# Mutations at the interface of a nanobody and a MoaD family protein

Target, a MoaD family protein from Archaeoglobi: MPKVKLFANFREIAGCKELEVSASKLSEIVEKLCRMYPEMKPLFEKEGYAHFAVNGKLVFDDVELKEDDVVAIFPPVSGG

Starting binder, a nanobody (VHH): EVQLVESGGGLVQPGGSLRLSCTASGMSAIYYSMGWYRQAPGNQRELAATINLVGDTNYADSVKGRFTISRDKNTVYLQMNSLKPEDTAVYYCHLFLYPGGRPREDYWGQGTQVTVSS

Computed backbone of the complex, before any changes:
């Protein structure tokens, strides 16, 4: 299962810094996170807020995931 | 490229029903919402209904209880019941894309005419 690393308020909401999520697409990860943690929904709808990386590379669109992929979810880096 | 294809408009008598559909193609979004806006002659375009990735819905007060939005993958439907003459408008499919870390993008369909007349 892909490993999902959570940062900042994503981490605070989930109460953990990482978890494994059964998913074959990045959009499926986001959908499952929103179901497990409803407070994350506004963060994904906030313009320009949620950032995604797969294996250290930023992604802007949906992508297919392999079982050993590492997904990072984080806010804008400059916000402090 | 993103394309929105709408169908289901037409002419109907007061009290009647119509079902609109809109299919998004060429979309590769991590998070998105779809919906329907409408514009009557001489008015500004206004929200009718929206639905997000996880199925949360939002409706204008003027259509609550009469319209139902639903989604099946990349296709959104608007079931319009108990139609009134004041529902006469061009109905536009709308898509918001949230392309992680980039400005929000929005796309509009060409519109489909709904006419409610006796």
């Amino acid at each position: 299962m892909p490993k999902v690393k959570l940062f900042a308020n994503f981490r605070e909401i989930a109460g953990c810094k990482e978890l494994e999520v059964s998913a074959s697409k990045l959009s499926e990860i986001v959908e499952k996170l929103c179901r497990m943690y409803p407070e994350m929904k506004p963060l994904f709808e906030k313009e320009g807020y949620a950032h995604f990386a797969v294996n250290g590379k930023l992604v802007f669109d949906d992508v297919e995931l392999k079982e050993d992929d590492v997904v990072a979810i984080f806010p804008p880096v400059s916000g402090g | 490229e993103v394309q929105l294809v709408e169908s289901g408009g037409g002419l109907v008598q007061p009290g009647g029903s119509l079902r609109l559909s809109c299919t998004a193609s060429g979309m590769s979004a991590i998070y998105y919402s779809m919906g329907w806006y409408r514009q009557a002659p001489g008015n500004q375009r206004e929200l009718a209904a929206t639905i997000n990735l996880v199925g949360d819905t939002n409706y204008a007060d003027s259509v609550k209880g009469r319209f139902t939005i639903s989604r099946d993958k990349n296709t959104v439907y608007l079931q319009m019941n108990s139609l009134k003459p004041e529902d006469t408008a061009v109905y536009y499919c709308h898509l918001f894309l949230y392309p992680g870390g980039r400005p929000r993008e929005d796309y509009w369909g060409q519109g489909t005419q709904v006419t409610v007349s006796s």

The site spans helical target residues such as V30, E31, K41, F44 and E45, strand residue F52, and loops bearing E47, A50 and F60 to D62. All three binder CDR loops reach it. Numbering is sequential along each chain and follows no antibody scheme.

All structures and binding outcomes here are computed, and none is measured. Each step mutates the parent sequence, the best design up to that point.

## 1. Positions 53 and 104

If the binder takes on L to Y at position 53 (CDR2) and R to Y at position 104 (CDR3), its predicted engagement with the target is severely impaired. In the parent, L53 rests against target E31, while R104 lies against target E47 and forms a backbone hydrogen bond to it. The variant has no reliable pose. Either bulky ring may fit poorly, and both mutations are dropped.

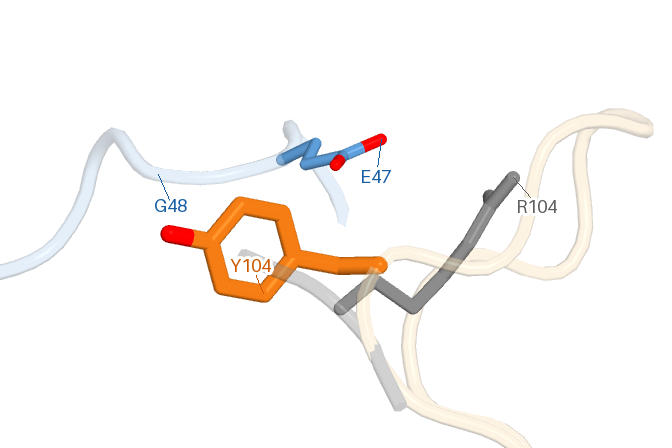
R to Y at position 104, overlaid on the parent pose near target E47 and G48, with the old side chain gray, the new one orange and target residues blue. In every panel, a dashed line is a polar contact in that particular model; the text counts only contacts that most of the models share.

## 2. Positions 28 and 31

S to T at position 28 with Y to I at position 31, both in CDR1, likely makes a far looser binder than the parent. Binder S28 hydrogen-bonds to the backbone of target D62. Binder Y31 covers target V30, F44 and E45 and hydrogen-bonds to E45, which an isoleucine side chain cannot do. No dependable pose emerges to apportion the loss, and the parent stays.

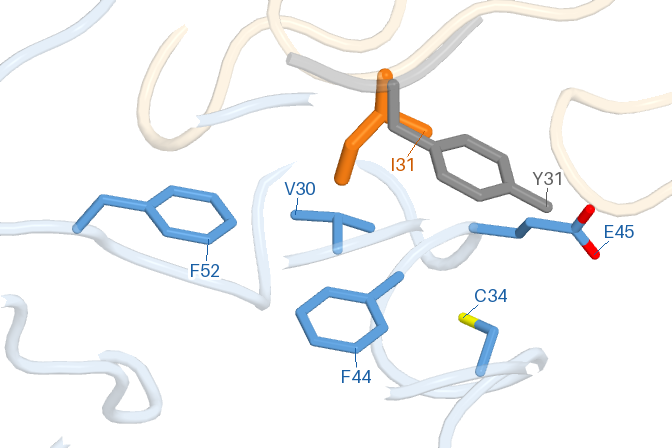
Y to I at position 31, with target V30, F44 and E45.

## 3. Positions 31 and 101

The mutant with Y to L at position 31 and G to P at position 101 (CDR3) is classified by prediction as strongly affinity-reducing. Leucine lacks the ring and hydroxyl of binder Y31. Proline restricts the backbone and has no amide hydrogen, which could disrupt the main-chain hydrogen bond between binder G101 and target A50. The binder cannot be placed with confidence, so these explanations remain tentative. Neither mutation is kept.

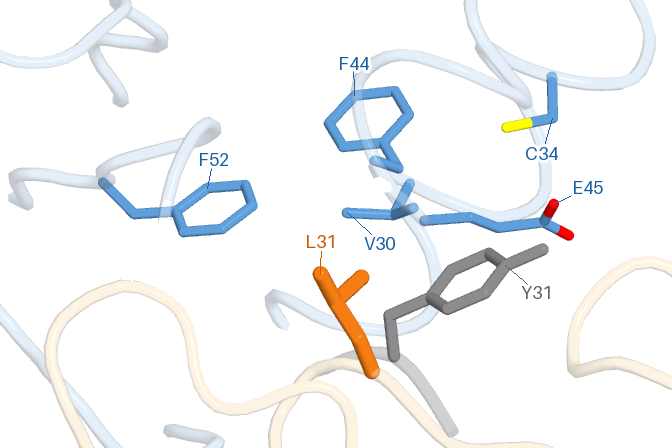
Y to L at position 31, with target V30, F44 and E45.

## 4. Positions 28 and 56

In silico, affinity declines with S to T at position 28 and D to E at position 56 (CDR2). Binder T28 keeps the main-chain bond with target D62 but trades the other D62 hydrogen bond for bonding and packing with target D61. Binder E56 preserves the salt bridge to target K41 and also leans on it. These contacts do not readily explain the decline, and the pair is discarded.

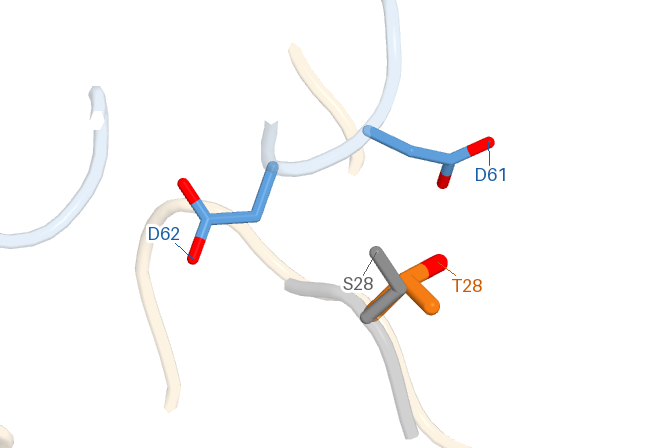
S to T at position 28, with target D61 and D62.

## 5. Position 102

If the binder takes on R to N at position 102 (CDR3), its engagement is predicted to weaken. The long arginine side chain lies against target F60, whereas asparagine only grazes it. Binder R104 also loses its packing with target E47, although binder S28 gains contact with target D61. Reduced coverage of the aromatic ring may account for the loss. Arginine stays.

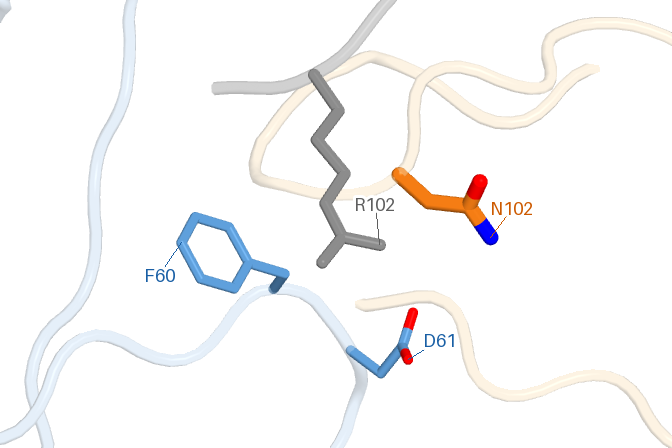
R to N at position 102, with the parent overlaid on the new pose near target F60 and D61.

## 6. Position 101

G to A at position 101 likely makes the binder neither tighter nor looser. The main-chain bond to target A50 gives way to packing against target H51 and F60. Binder G100 gains a main-chain bond with target G48, and binder R102 a salt bridge with target D61. The loop appears to exchange one set of contacts for a comparable one, and the parent keeps glycine.

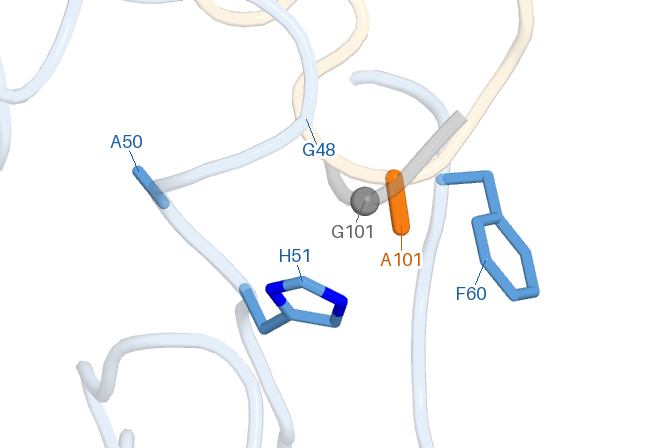
G to A at position 101, with target G48, A50, H51 and F60.

## 7. Positions 33 and 52

The mutant with S to H at position 33 (CDR1) and N to D at position 52 (CDR2) is predicted to be affinity-enhancing. Binder S33 has no consistent target contact, but histidine reaches target E45, packing against it and forming a hydrogen bond. Binder 52 gives up its own bond to E45 for a salt bridge with target K41.

The gains plausibly outweigh the new acid's proximity to E45 and the lost packing of binder R104 on target E47. Neither mutation is tested alone, and both enter the parent sequence.

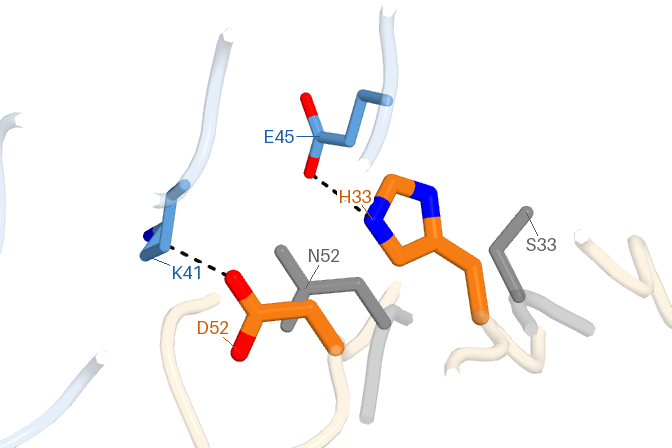
N to D at position 52 and S to H at position 33, with target K41 and E45.

## 8. Positions 28 and 56

In silico, affinity falls sharply with S to N at position 28 and D to H at position 56. Histidine removes the negative charge that pairs with target K41, and asparagine adds bulk where serine bonds to the backbone of target D62. Either could be responsible, as the variant yields no trustworthy pose. The parent is unchanged.

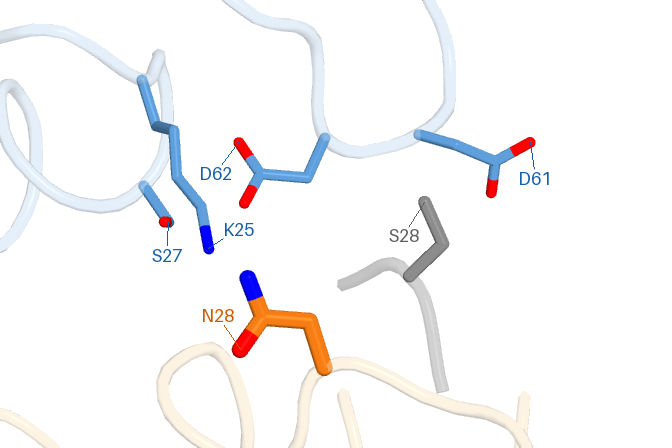
S to N at position 28, overlaid on the parent pose near target D61 and D62.

## 9. Positions 31 and 54

If the binder takes on Y to R at position 31 and V to T at position 54 (CDR2), its engagement is expected to be greatly impaired. In this parent, V54 sits against target E31, C34 and R35, with a backbone hydrogen bond to R35. Threonine makes that contact more polar, while arginine puts a charge where binder Y31 meets target V30 and F44. No convincing pose results, and both mutations are dropped.

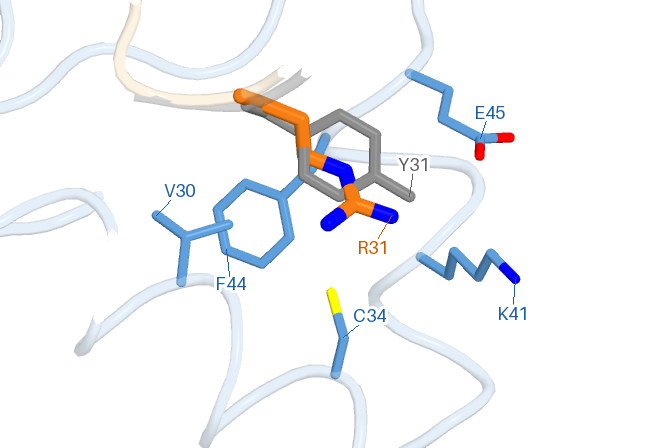
Y to R at position 31, with target V30, F44 and E45.

## 10. Position 30

I to F at position 30 (CDR1) likely makes a much looser binder. Isoleucine fits against target L26, V30, F52 and D61. Phenylalanine leaves V30 and extends to target V59 and F60. Binder R102 gains a hydrogen bond to the F60 backbone, but main-chain bonds from binder S28 to target D62 and from binder G100 to target F60 disappear. The ring seems too large to sit here without displacing its neighbours, and isoleucine stays.

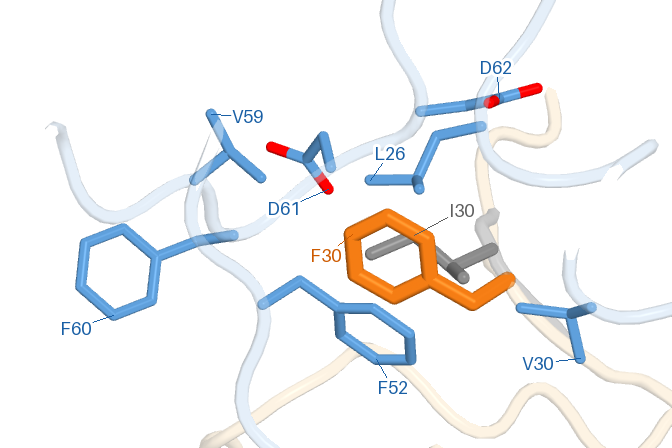
I to F at position 30, with target L26, V30, F52, V59 and F60.

## 11. Position 98

The mutant with Y to F at position 98 (CDR3) is classified as affinity-neutral in the prediction. Both rings rest against target E45, suggesting that the tyrosine hydroxyl contributes little. With no gain, the parent retains Y98.

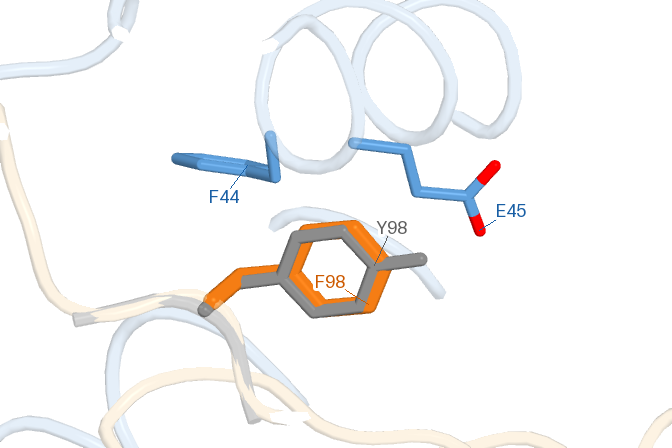
Y to F at position 98, with target F44 and E45.

## 12. Positions 56 and 101

In silico, affinity drops steeply with D to N at position 56 and G to D at position 101. Asparagine cannot maintain the salt bridge with target K41. Aspartate adds size and charge where glycine bonds to the backbone of target A50, on a face already rich in acids. The pose is too uncertain to separate these effects, and the pair is rejected.

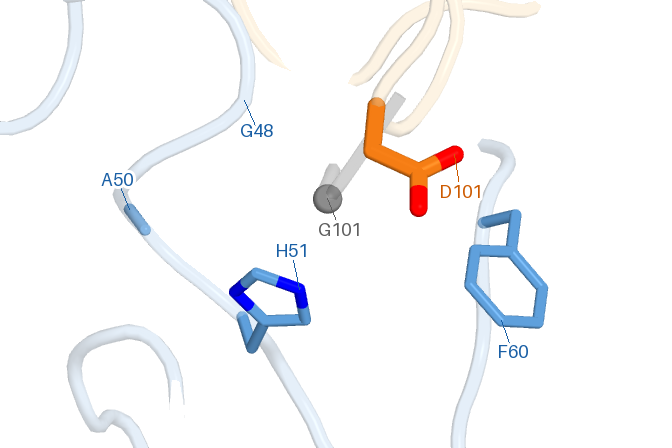
G to D at position 101, with target A50, H51 and F60.

## 13. Position 96

If the binder takes on F to A at position 96 (CDR3), its predicted engagement is enhanced. Neither residue makes steady contact with the target. Elsewhere, binder I30 gains packing with target F60 and binder R104 with target E47, while binder S28 loses its main-chain bond with target D62 and binder Y31 loses contact with target V30. Removing the ring may let the loops settle differently, but the contacts offer no clear cause. A96 is carried forward.

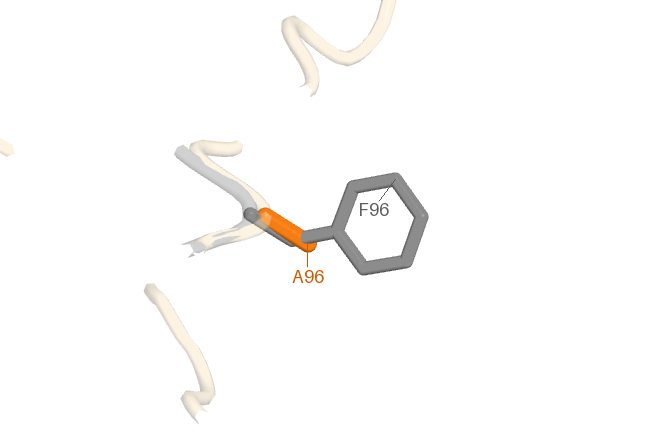
F to A at position 96, with no target residue close enough to be drawn.

## 14. Position 100

G to Y at position 100 (CDR3) likely loosens binding considerably. Tyrosine lies against target H51 and F60, but the main-chain bonds from binder 100 to target F60 and from binder G101 to target A50 are lost, as is binder I30's contact with F60. Recovered CDR1 contacts with target V30, D61 and D62 do not compensate. The large ring may push CDR3 out of position, and the mutation is dropped.

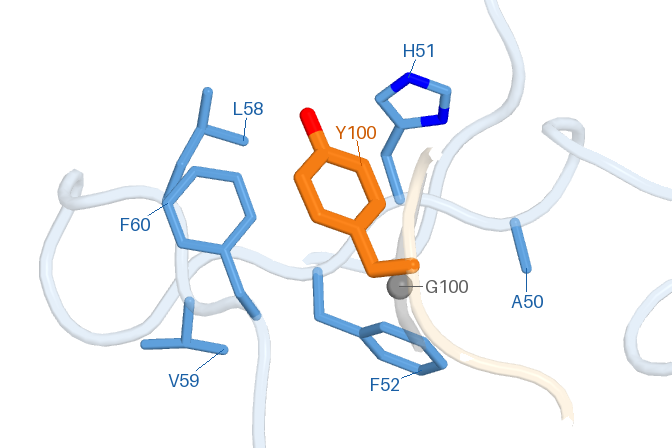
G to Y at position 100, with target A50, H51 and F60.

## 15. Position 101

The mutant with G to Q at position 101 is computed to be affinity-reducing. Like alanine in step 6, glutamine exchanges the bond to target A50 for packing on target H51 and F60, and binder R102 pairs with target D61. Here, however, binder G100 loses its main-chain bond to F60 and binder I30 its packing there. The longer side chain may crowd this region, although the parent also differs from that of step 6. Glycine stays.

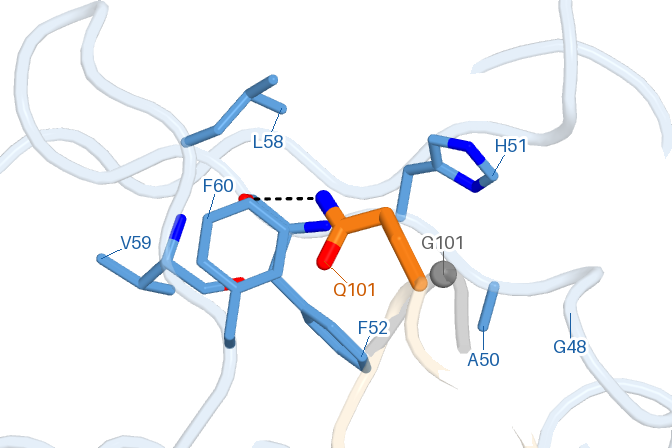
G to Q at position 101, with target A50, H51 and F60.

## 16. Positions 53 and 100

In silico, affinity improves greatly with L to V at position 53 and G to P at position 100. Valine makes only faint contact with target E31, where leucine packs. Proline replaces the main-chain bond to target F60 with packing against target F52 and F60. Unlike tyrosine in step 14, it leaves the bond between binder G101 and target A50 intact.

Binder S28 and I30 gain contacts with target D62, binder Y31 regains target V30, and binder D52 no longer lies close to target E45. Binder I30 and R102 lose their packing on F60. A compact ring that stiffens CDR3 against aromatic residues is a plausible benefit, but its share cannot be separated from that of V53. Both mutations enter the parent sequence.

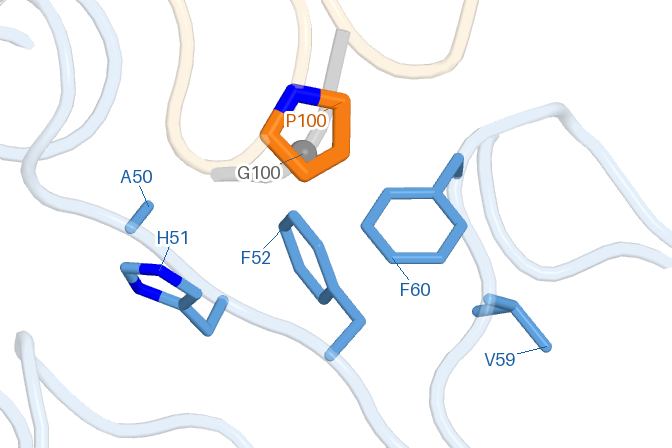
G to P at position 100, with target A50, F52 and F60.

## 17. Positions 54 and 103

If the binder takes on V to Q at position 54 and P to F at position 103 (CDR3), its engagement is predicted to suffer severely. Glutamine keeps contact with target C34 and reaches target K41, but loses valine's packing and backbone hydrogen bond with target R35. Phenylalanine lies against target E47, which proline only brushes. Losing R35 or proline's rigidity could each explain the result. Neither mutation is kept.

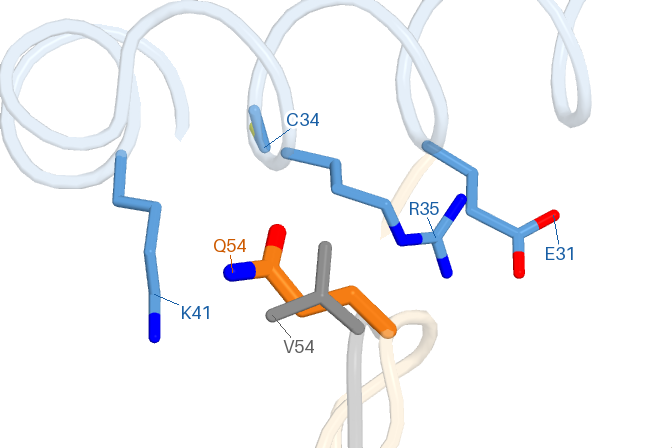
V to Q at position 54, with target C34, R35 and K41.

## 18. Position 31

Y to R at position 31 likely makes a far looser binder. Arginine forms a salt bridge with target E45 and still lies against target F44, but no longer covers target V30. Binder V53 gains packing with target E31, while binder V54 loses target C34 and binder D52 again approaches the like charge of E45. The salt bridge apparently cannot replace the fit of the aromatic ring, consistent with the paired substitutions in steps 2, 3 and 9. Tyrosine stays.

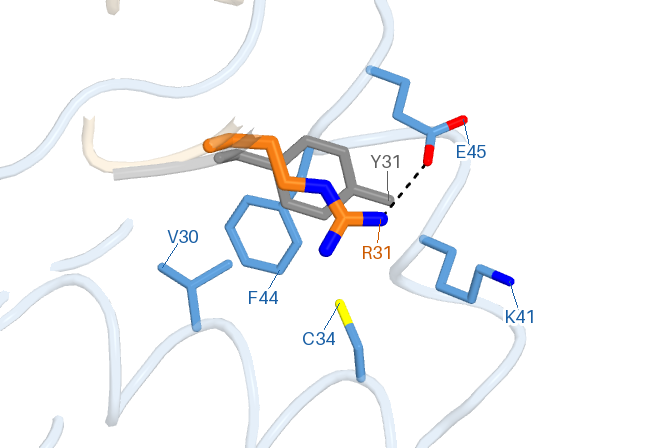
Y to R at position 31, with target V30, F44 and E45.

## The best design and what the predictions favor

The best design comes from step 16 and carries H33, D52, V53, A96 and P100. It is predicted to bind far better than the starting nanobody, with a confidently modelled interface.

Final sequence: EVQLVESGGGLVQPGGSLRLSCTASGMSAIYYHMGWYRQAPGNQRELAATIDVVGDTNYADSVKGRFTISRDKNTVYLQMNSLKPEDTAVYYCHLALYPPGRPREDYWGQGTQVTVSS

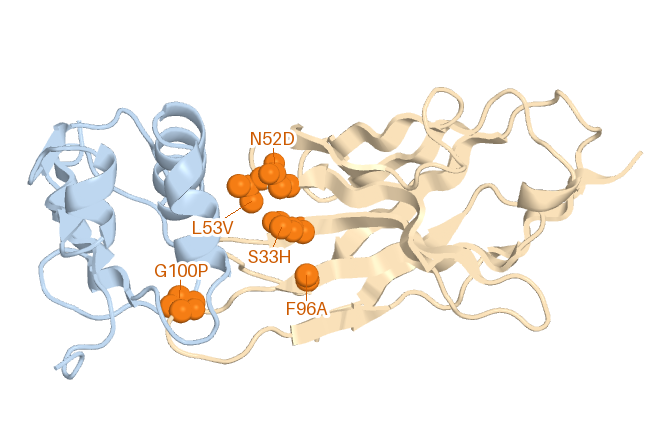
The whole final complex, with the target pale blue, the binder pale orange and side chains that differ from the start as orange spheres.

The predictions favor closely fitting hydrophobic side chains in CDR1: isoleucine at binder 30 against target L26, V30 and F52, and tyrosine at binder 31 across target V30, F44 and E45. Around the target's charges, they favor histidine at binder 33 and an aromatic ring at 98 for target E45, and aspartates at binder 52 and 56 for target K41. Binder S28 bonds to the backbone of target D62, and binder V54 sits against target C34 and R35. Support for positions 28, 33, 52, 54 and 56 comes from paired mutations only.

In CDR3, the predictions favor compact residues: proline at binder 100 against target F52 and F60 (introduced together with V53), glycine or possibly alanine at 101, and alanine at 96, away from the target. Arginine is preferred to asparagine at binder 102. The clearest things to avoid are phenylalanine at binder 30, arginine at 31, tyrosine at 100 and glutamine at 101. Each forms new contacts yet lowers predicted affinity, which suggests that on this target an added contact is seldom worth disturbing the packing and main-chain bonds around it.